Mutations in a minibinder against a SiaC family protein

The target was a SiaC family regulatory phosphoprotein domain-containing protein from Bacteroidota, and the sequence used may represent a single domain of it.

Target sequence: MDSLIIEPTEFTPRINFDPENNLFEISGFSRPENVIGFYRPVLKWLDEFSDNVLSKNIDYNKNLLTVNLRMTYFNSASSKFILDILLEFMKYHSRGNEVLINWYYEEGDDEIQESGEEISDMLGYPFNFIPYQT

The site was a mostly helical surface with a short stretch of loop, where nonpolar side chains lay among acidic and basic ones. The binder, an 89-residue miniprotein, faced it with helices 1 and 3.

Starting binder sequence: SREEELRREEREDLEIILKIIFYRRDKLRRRKPGDPVAERIARGLERLADEIYDILDNFDRFTIEELERLVMEAIDILVDLEDQIRAHR

Structure prediction before any mutation:
Amino acid sequence: MDSLIIEPTEFTPRINFDPENNLFEISGFSRPENVIGFYRPVLKWLDEFSDNVLSKNIDYNKNLLTVNLRMTYFNSASSKFILDILLEFMKYHSRGNEVLINWYYEEGDDEIQESGEEISDMLGYPFNFIPYQT
Amino acid sequence: SREEELRREEREDLEIILKIIFYRRDKLRRRKPGDPVAERIARGLERLADEIYDILDNFDRFTIEELERLVMEAIDILVDLEDQIRAHR
């Protein structure tokens, strides 16, 4: 299955979902003009990944899936779709995949850190919170 | 079918918005108990939840295009309410 690679724009994040390396990254700034139009293709890709890779390859189901959230900003509409994406990974976890969710935040950025804590609460799943300094 | 799958996605979107609504309402009431502005915003969240329940109760009456518009309208209202929460910190 091919990677999903979406380059960032001024108002949309970078998406890099790499099923060969089990690495799924969302990074940057998210305030899309058409939030449904941006994120639904991402969710569709995850459905296809589940149907074509995870469900058909028992050895793949034992691999660790690493999800990296490297956001610098996202609005409330984007947070709904980020939650939606992470719920897909919770479905993968329930089927036997190990899932590691790394939430990166700039040290001192209370809003990004709090957003990750809230999403983790809503999922009922622990994140690995990774502070960085610039 | 593709239509059935698209309709399922719209329903899931509405259900996720409800989850966010209740999380925000409950957190707001815990953080600012008795605050009249916070309570006004919490009631706004409850009105949006009621609108979403009405959509879900009548779900089969809407076309895909209508559902997409309704989901986007619900997101816009949620964004406005969350902006009010941030402004009222």
């Amino acid at each position: 299955m091919d990677s999903l690679i979406i380059e960032p724009t001024e108002f949309t994040p970078r998406i890099n979902f790499d099923p060969e390396n089990n690495l799924f990254e969302i990074s940057g700034f998210s305030r899309p003009e058409n939030v449904i139009g941006f994120y639904r293709p991402v969710l569709k890709w995850l459905d296809e990944f589940s149907d074509n890779v995870l469900s058909k390859n028992i050895d793949y189901n034992k691999n660790l899936l690493t999800v990296n959230l490297r956001m610098t900003y996202f609005n409330s509409a984007s947070s709904k779709f980020i939650l939606d994406i992470l719920l897909e990974f919770m479905k993968y976890h329930s089927r036997g995949n190990e899932v590691l969710i790394n939430w990166y935040y700039e040290e001192g950025d209370d809003e990004i850190q709090e957003s990750g804590e809230e999403i983790s609460d809503m999922l009922g799943y622990p994140f690995n919170f990774i502070p960085y300094q610039t | 079918s593709r239509e059935e799958e698209l309709r399922r996605e719209e329903r899931e979107d509405l259900e996720i918005i409800l989850k966010i609504i209740f999380y925000r309402r409950d957190k707001l009431r815990r953080r600012k108990p008795g605050d009249p502005v916070a309570e006004r915003i919490a009631r706004g969240l409850e009105r949006l939840a009621d609108e979403i329940y009405d959509i879900l109760d009548n779900f089969d009456r809407f076309t895909i295009e209508e559902l997409e518009r309704l989901v986007m309208e619900a997101i816009d209202i949620l964004v406005d309410l969350e902006d009010q929460i941030r402004a009222h910190r």

Every structure and every effect on binding was computed, and none was measured. Mutations always refer to the binder, and each design was built on the best design so far and compared with it.

Design 1. E9D+E12R changed two glutamates in helix 1 of the starting binder. Glu9 had sat near the like charge of target Asp47, and Glu12 had made no lasting contact with the target. The pair was predicted to be advantageous and was carried forward. Binder Asp9 still lay near target Asp47, but Arg12 formed salt bridges with target Asp84 and Glu88 and a hydrogen bond to the Asp84 backbone, although it also approached target Lys91. Placing a positive side chain beside two carboxylates was a plausible source of the gain, but neither mutation was tested alone.

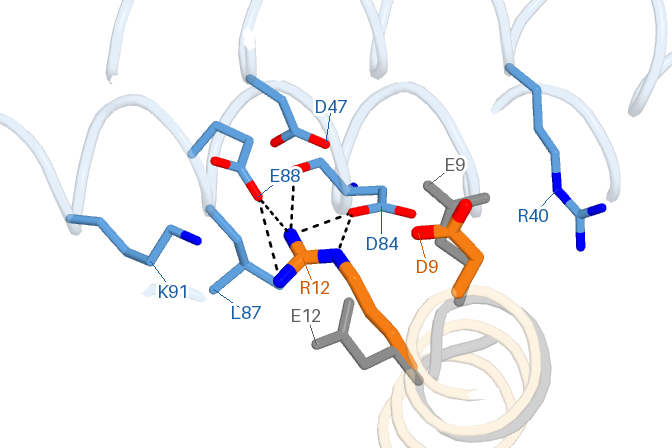
E9D+E12R, with old side chains in gray, new ones in orange, and target Arg40, Asp47, Asp84, Leu87, Glu88 and Lys91 in blue. The close-ups each come from a single predicted structure, whose polar contacts are dashed; the text follows the consensus of the predictions, so the two can differ.

Design 2. K27H replaced a helix 1 lysine that had formed salt bridges with target Glu114 and Glu118 and rested against the latter. The mutation was predicted to be tolerated, with no clear change, and was not kept. His27 had no persistent partner, and the contacts of binder Lys19 with target Met122 and binder Arg31 with target Glu114 also disappeared. These salt bridges apparently contributed little, as often happens when water competes for charged groups.

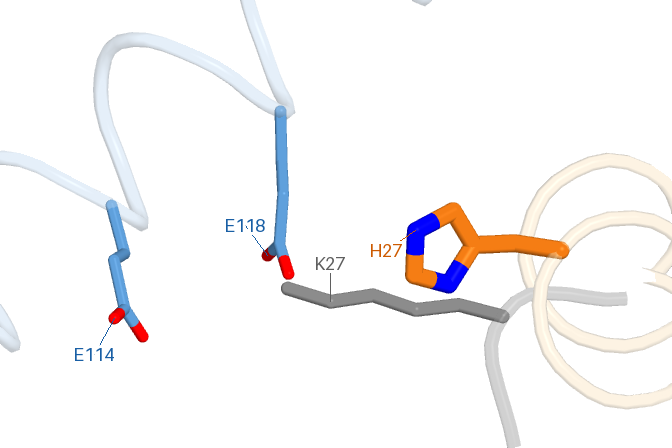
K27H beside target Glu114 and Glu118.

Design 3. D13W put a large aromatic residue in helix 1. Asp13 had paired with target Arg40 and Lys80, while lying near the like charge of target Asp84. By the model, this design was less likely to bind, and it was set aside. The binder adopted a different pose, in which Trp13 lay against target Lys80 and Leu83. Loss of the salt bridges and the added bulk may both have disfavored the original arrangement.

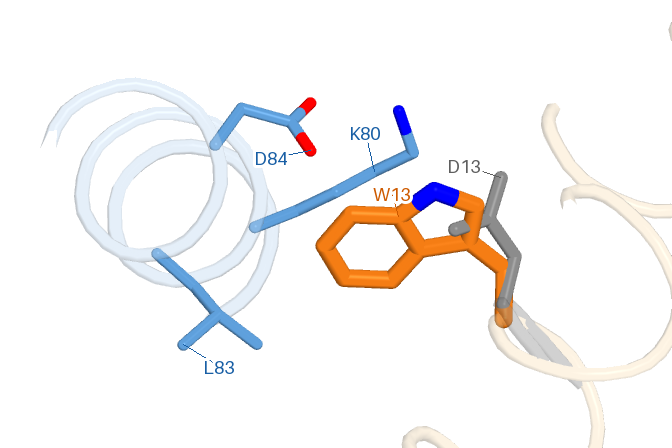
D13W with target Lys80, Leu83 and Asp84, the previous binder superimposed on the new pose.

Design 4. K19I exchanged a helix 1 lysine, which had leaned on target Met122, for a branched nonpolar residue. The predicted effect was positive, and the mutation joined the best design so far. Ile19 only grazed target Leu83, Leu87 and Met122, so new packing hardly explained the result. One possibility was that removing a charge beside these nonpolar residues made it cheaper to exclude water there.

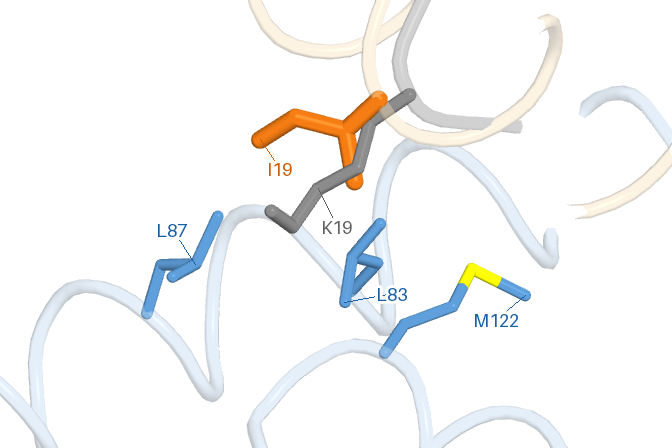
K19I and target Leu83, Leu87 and Met122.

Design 5. I75L moved the branch point of a helix 3 side chain that had contacted target Ala77 and Phe81. The resulting design was more likely to bind, by the model, and became the best so far. Leu75 kept target Ala77 and met Lys80 in place of Phe81. Elsewhere, binder Val71 reached target Ile36 and binder Arg89 paired with target Glu114, while binder Arg12 lost its backbone hydrogen bond. Leucine's shape, along with its greater preference for helices, may have let helix 3 settle more closely on the target.

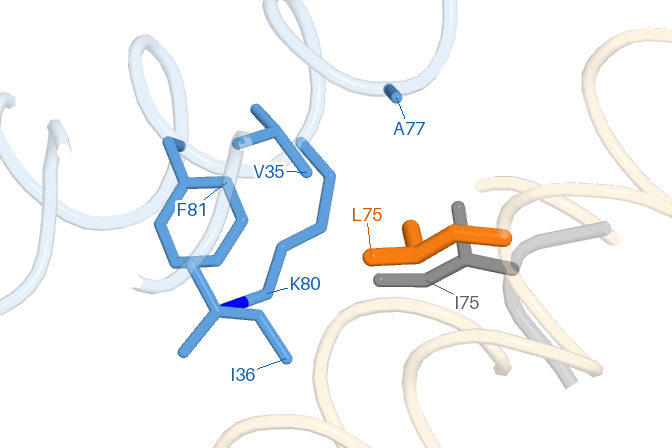
I75L among target Val35, Ile36, Ala77, Lys80 and Phe81.

Design 6. M72E placed a carboxylate in helix 3, where methionine had covered target Val35 and Ile36. This was predicted to be damaging, so Met72 stayed. Glu72 made only glancing contact with target Ile36, and binder Glu68 and Val71 lost their contacts with that residue too. Binder Arg12 regained its backbone hydrogen bond, evidently without making up the difference. A charged group was probably a poor substitute for a flexible nonpolar chain on this hydrophobic patch.

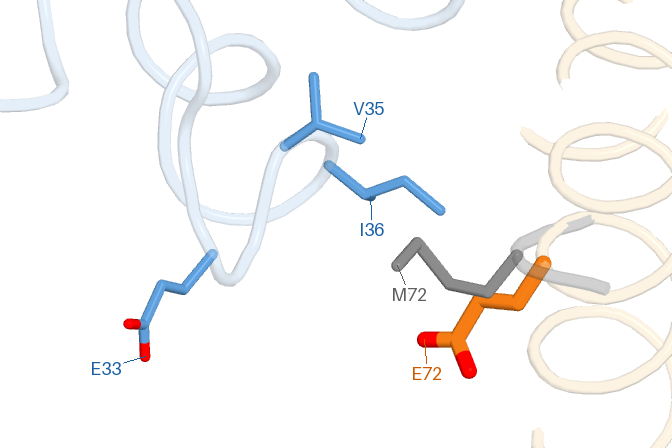
M72E near target Glu33, Val35 and Ile36.

Design 7. R12L+I20Y altered two positions in helix 1. Arg12 had formed salt bridges with target Asp84 and Glu88, and Ile20 had nestled against target Lys80 and Leu83. The predicted effect was strongly negative, and neither mutation was retained. Leu12 found no regular partner, Tyr20 lay against target Ser79 and Met122 instead, and binder Val79 lost contact with target Ser76. Both the missing charge pairs and a ring too large for the isoleucine's space could have contributed, and their shares could not be separated.

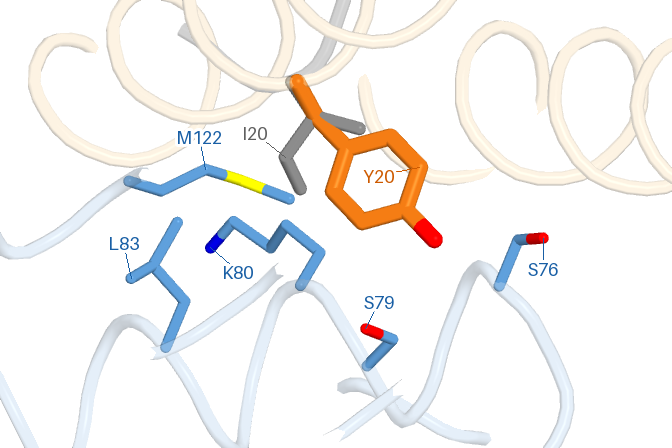
I20Y with target Ser76, Ser79, Lys80, Leu83 and Met122.

Design 8. V71T swapped a methyl group for a hydroxyl on a helix 3 residue that had touched target Ile36. The design was about as likely to bind as before, by the model, and Val71 was kept. Thr71 touched the same isoleucine. Threonine closely resembles valine in shape, which was presumably enough to preserve this contact.

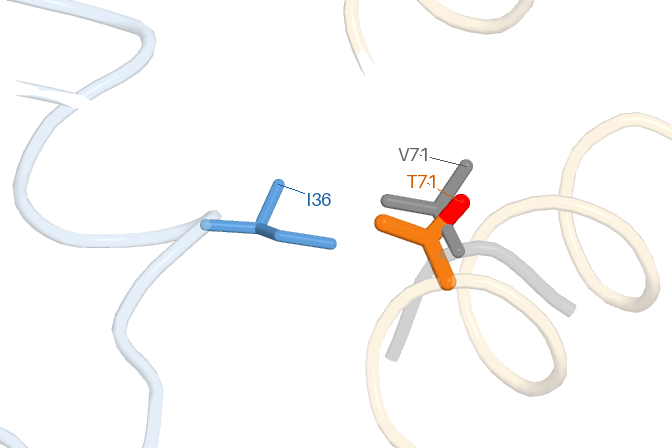
V71T next to target Ile36.

Design 9. E10D shortened a helix 1 side chain that had formed a salt bridge with target Arg40. The predicted effect was neutral, leaving the best design so far unchanged. Asp10 maintained the bridge, and binder Glu68 traded its contact with target Ile36 for a salt bridge to the same arginine. The long, flexible arginine seemed able to meet an acid of either length.

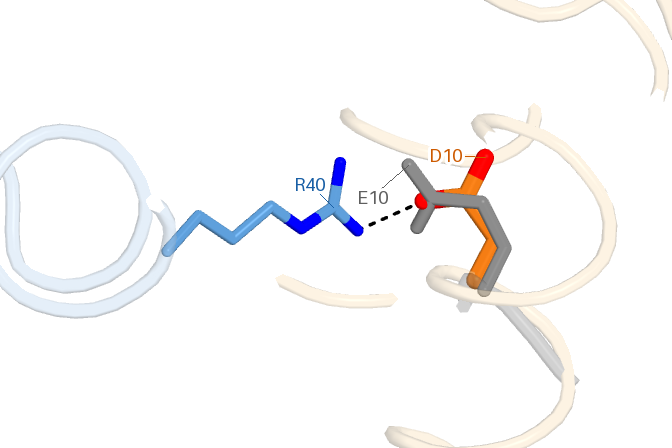
E10D beside target Arg40.

Design 10. D13E+E82P changed one residue in each contacting helix. Asp13 had bridged target Arg40 and Lys80, and Glu82 in helix 3 had rested on target Ser76. Together the mutations were predicted to be severely damaging, and both were dropped. Glu13 held target Arg40 but lost Lys80, while Pro82 scarcely reached target Ser76. Binder Lys27 and Arg31 also lost their bridges to target Glu114. Proline cannot donate a backbone hydrogen bond and may have distorted helix 3, and the longer acid may have fitted less well, but neither effect was isolated.

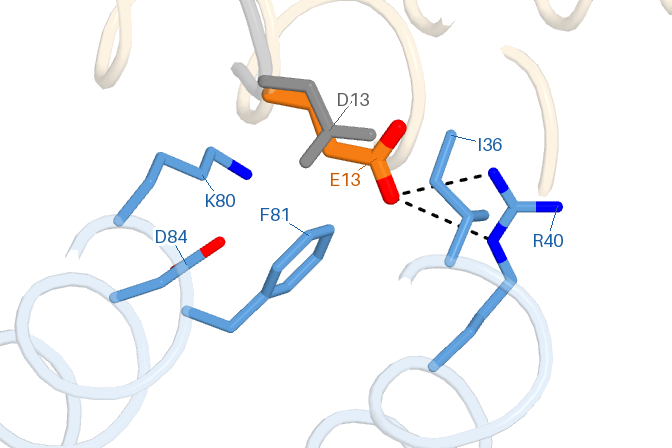
D13E with target Ile36, Arg40, Lys80, Phe81 and Asp84.

Design 11. R24Y replaced a helix 1 arginine that had paired with target Glu118. The model made this design less likely to bind, and Arg24 remained. Tyr24 donated a hydrogen bond to target Glu118 and lay against both it and Met122. Other contacts shifted in both directions: binder Ile20 and Arg86 gained target Met122 and Ser76, respectively, while binder Arg31 and Leu75 lost target Glu114 and Ala77. The contacts gave no clear explanation, although a flexible positive residue may have suited this acidic region better than a rigid neutral ring.

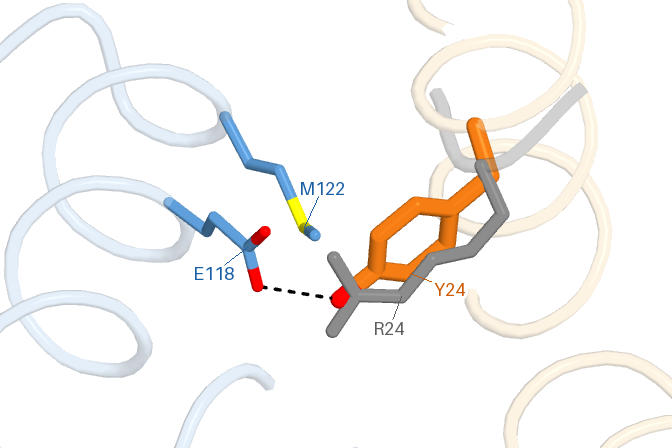
R24Y alongside target Glu118 and Met122.

Design 12. I16H introduced a polar ring in helix 1, where isoleucine had fitted among target Lys80, Leu83, Asp84 and Leu87. Its predicted effect was negative, and it was not carried forward. His16 formed a hydrogen bond with target Asp84 and still touched Leu87, but no longer met Lys80 or Leu83. Binder Arg12 lost its bridge to target Asp84, and binder Leu75 lost target Ala77. The new hydrogen bond probably could not repay the lost nonpolar packing and the disturbed salt bridge.

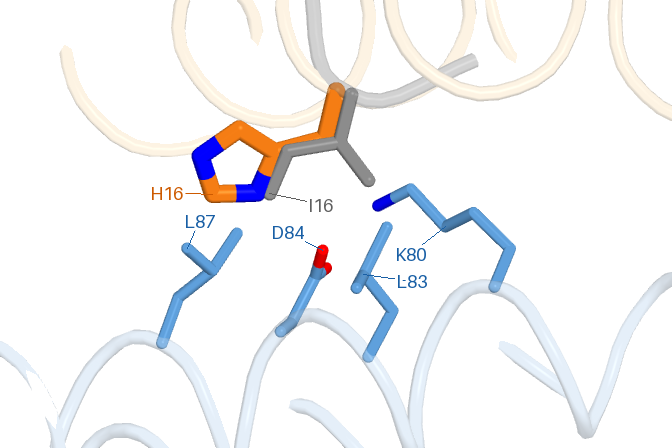
I16H among target Lys80, Leu83, Asp84 and Leu87.

Design 13. I19L changed the helix 1 isoleucine that, in the best design so far, lay against target Met122. Leucine was predicted to be tolerated but brought no gain, so Ile19 stayed. Leu19 made no consistent contact with the target. That the contact could go without a penalty suggested that the benefit of K19I had come more from removing lysine than from a specific fit of isoleucine.

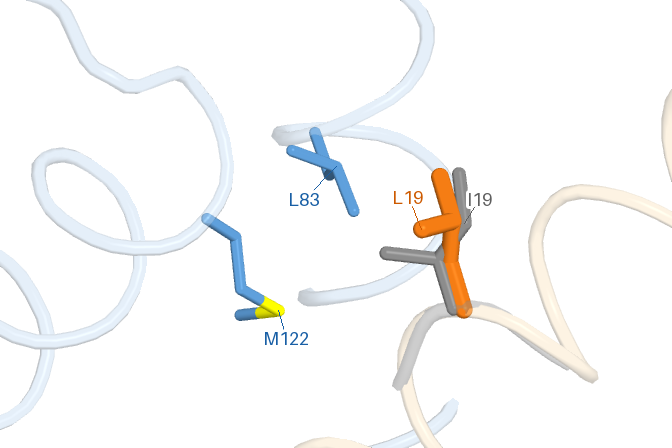
I19L near target Leu83 and Met122.

Design 14. I20E put an acid at the helix 1 position where isoleucine had contacted target Lys80 and Leu83. The mutation was predicted to be damaging and was discarded. Glu20 kept both neighbors, added target Ser79 and Met122, and formed hydrogen bonds with Ser79 and the Lys80 backbone. Despite these additions, stripping water from a carboxylate in partly nonpolar surroundings probably cost more than the hydrogen bonds returned.

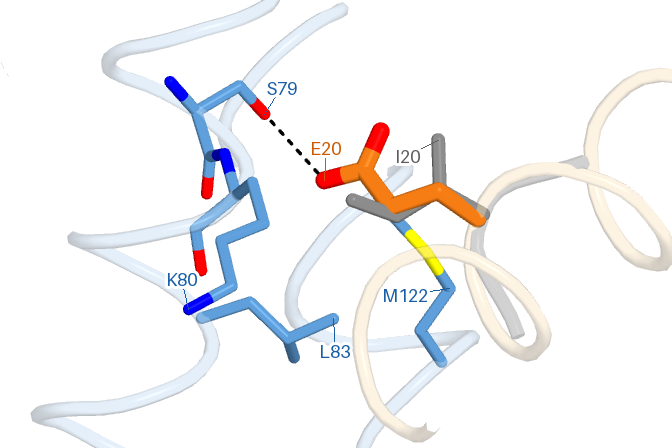
I20E with target Ser79, Lys80, Leu83 and Met122.

Design 15. R12H replaced the helix 1 arginine that had spanned target Asp84 and Glu88. Binding became less likely, by the model, and Arg12 was retained. His12 touched target Asp84 and formed a hydrogen bond with it, but made neither salt bridge. Binder Ile16 also lost contact with target Leu83 and Asp84. Histidine is shorter and mostly uncharged, so this single mutation supported the idea that arginine's reach and charge mattered here.

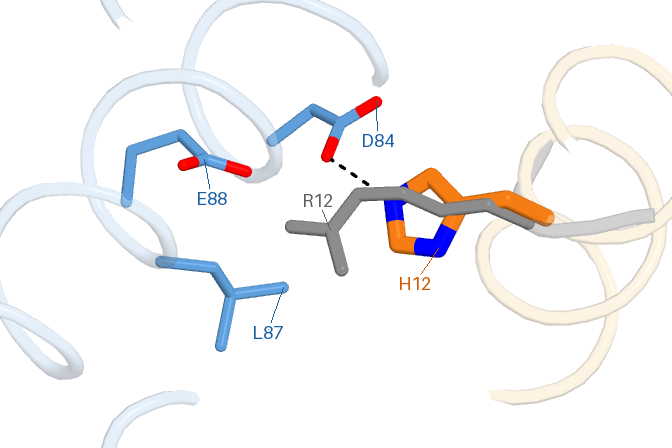
R12H beside target Asp84, Leu87 and Glu88.

Design 16. E82G removed the helix 3 side chain that had rested on target Ser76. This was predicted to be advantageous, and the design became the best so far. Gly82 itself hardly met the serine, but binder Arg24 now formed a hydrogen bond with it, binder Ile20 reached target Met122, and binder Leu75 reached target Ile36. The salt bridges from binder Glu10 to target Arg40 and from binder Arg24 to target Glu118 were lost, as was the contact of binder Glu68 with target Ile36. Glycine usually destabilizes a helix, but here removing bulk or charge may have allowed a closer fit across the interface.

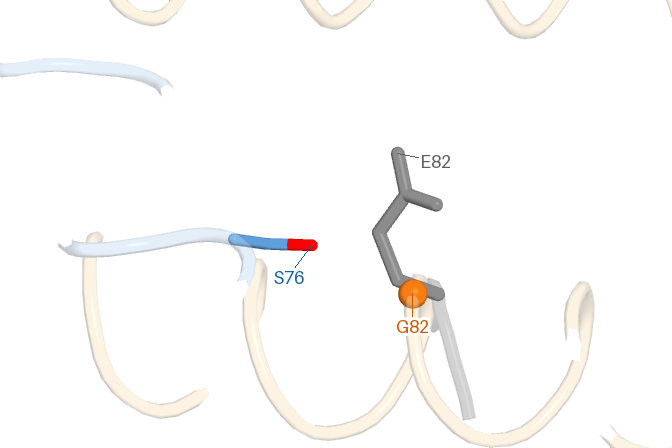
E82G next to target Ser76.

Design 17. E66R reversed the charge of a helix 3 residue that had no sustained contact with the target. The predicted effect was negligible, and the mutation was not adopted. Arg66 likewise stayed clear of the target, so the position was probably too remote for its charge to matter.

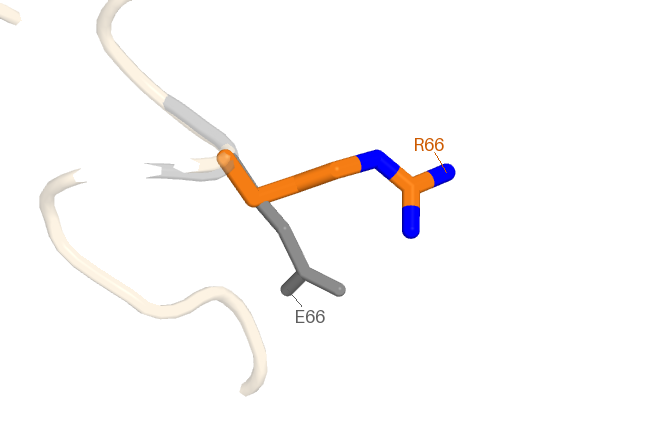
E66R, with no target residue near enough to be shown.

The best design overall was design 16, which carried E9D+E12R+K19I+I75L+E82G. By the model it was far more likely to bind than the starting binder, and its interface was predicted with confidence.

Final binder sequence: SREEELRRDERRDLEIILIIIFYRRDKLRRRKPGDPVAERIARGLERLADEIYDILDNFDRFTIEELERLVMEALDILVDLGDQIRAHR

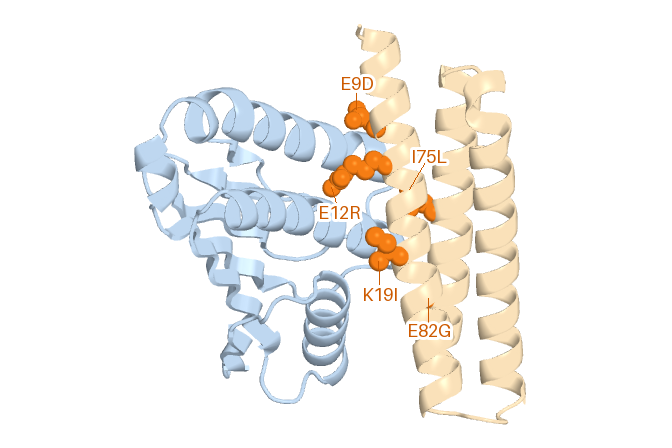
The whole final complex, with the target in pale blue, the binder in pale orange, and side chains that differ from the start as orange spheres.

The predictions favored a binder with a nonpolar center and well-matched charges beside it. On helix 1, Ile16 and Ile20 together covered target Lys80, Leu83, Leu87 and Met122, and position 19 did better with isoleucine or leucine than with lysine. Position 12 favored a long positive side chain facing target Asp84 and Glu88, and position 13 a short acid between target Arg40 and Lys80. Arginine was preferred to tyrosine at position 24. Binder Tyr23 contacted target Glu118, Asp121 and Met122, but was never varied.

On helix 3, the predictions favored nonpolar Met72 and Leu75 over the surface formed by target Val35, Ile36 and Ala77, and glycine over glutamate at position 82, opposite target Ser76. Binder Leu78, Val79, Arg86 and Arg89 added contacts whose importance went untested. Binder positions 10, 27, 66 and 71 each accepted the one substitution tried.

The changes to avoid, by the model, were polar or charged residues at binder positions 16, 20 and 72, loss of the arginine at 12, and a bulky aromatic at 13. Tyrosine at 20, glutamate at 13 and proline at 82 were also suspect, although each appeared only in a pair. At positions 16 and 20 in particular, the predictions favored a well-fitted nonpolar side chain over one that added hydrogen bonds.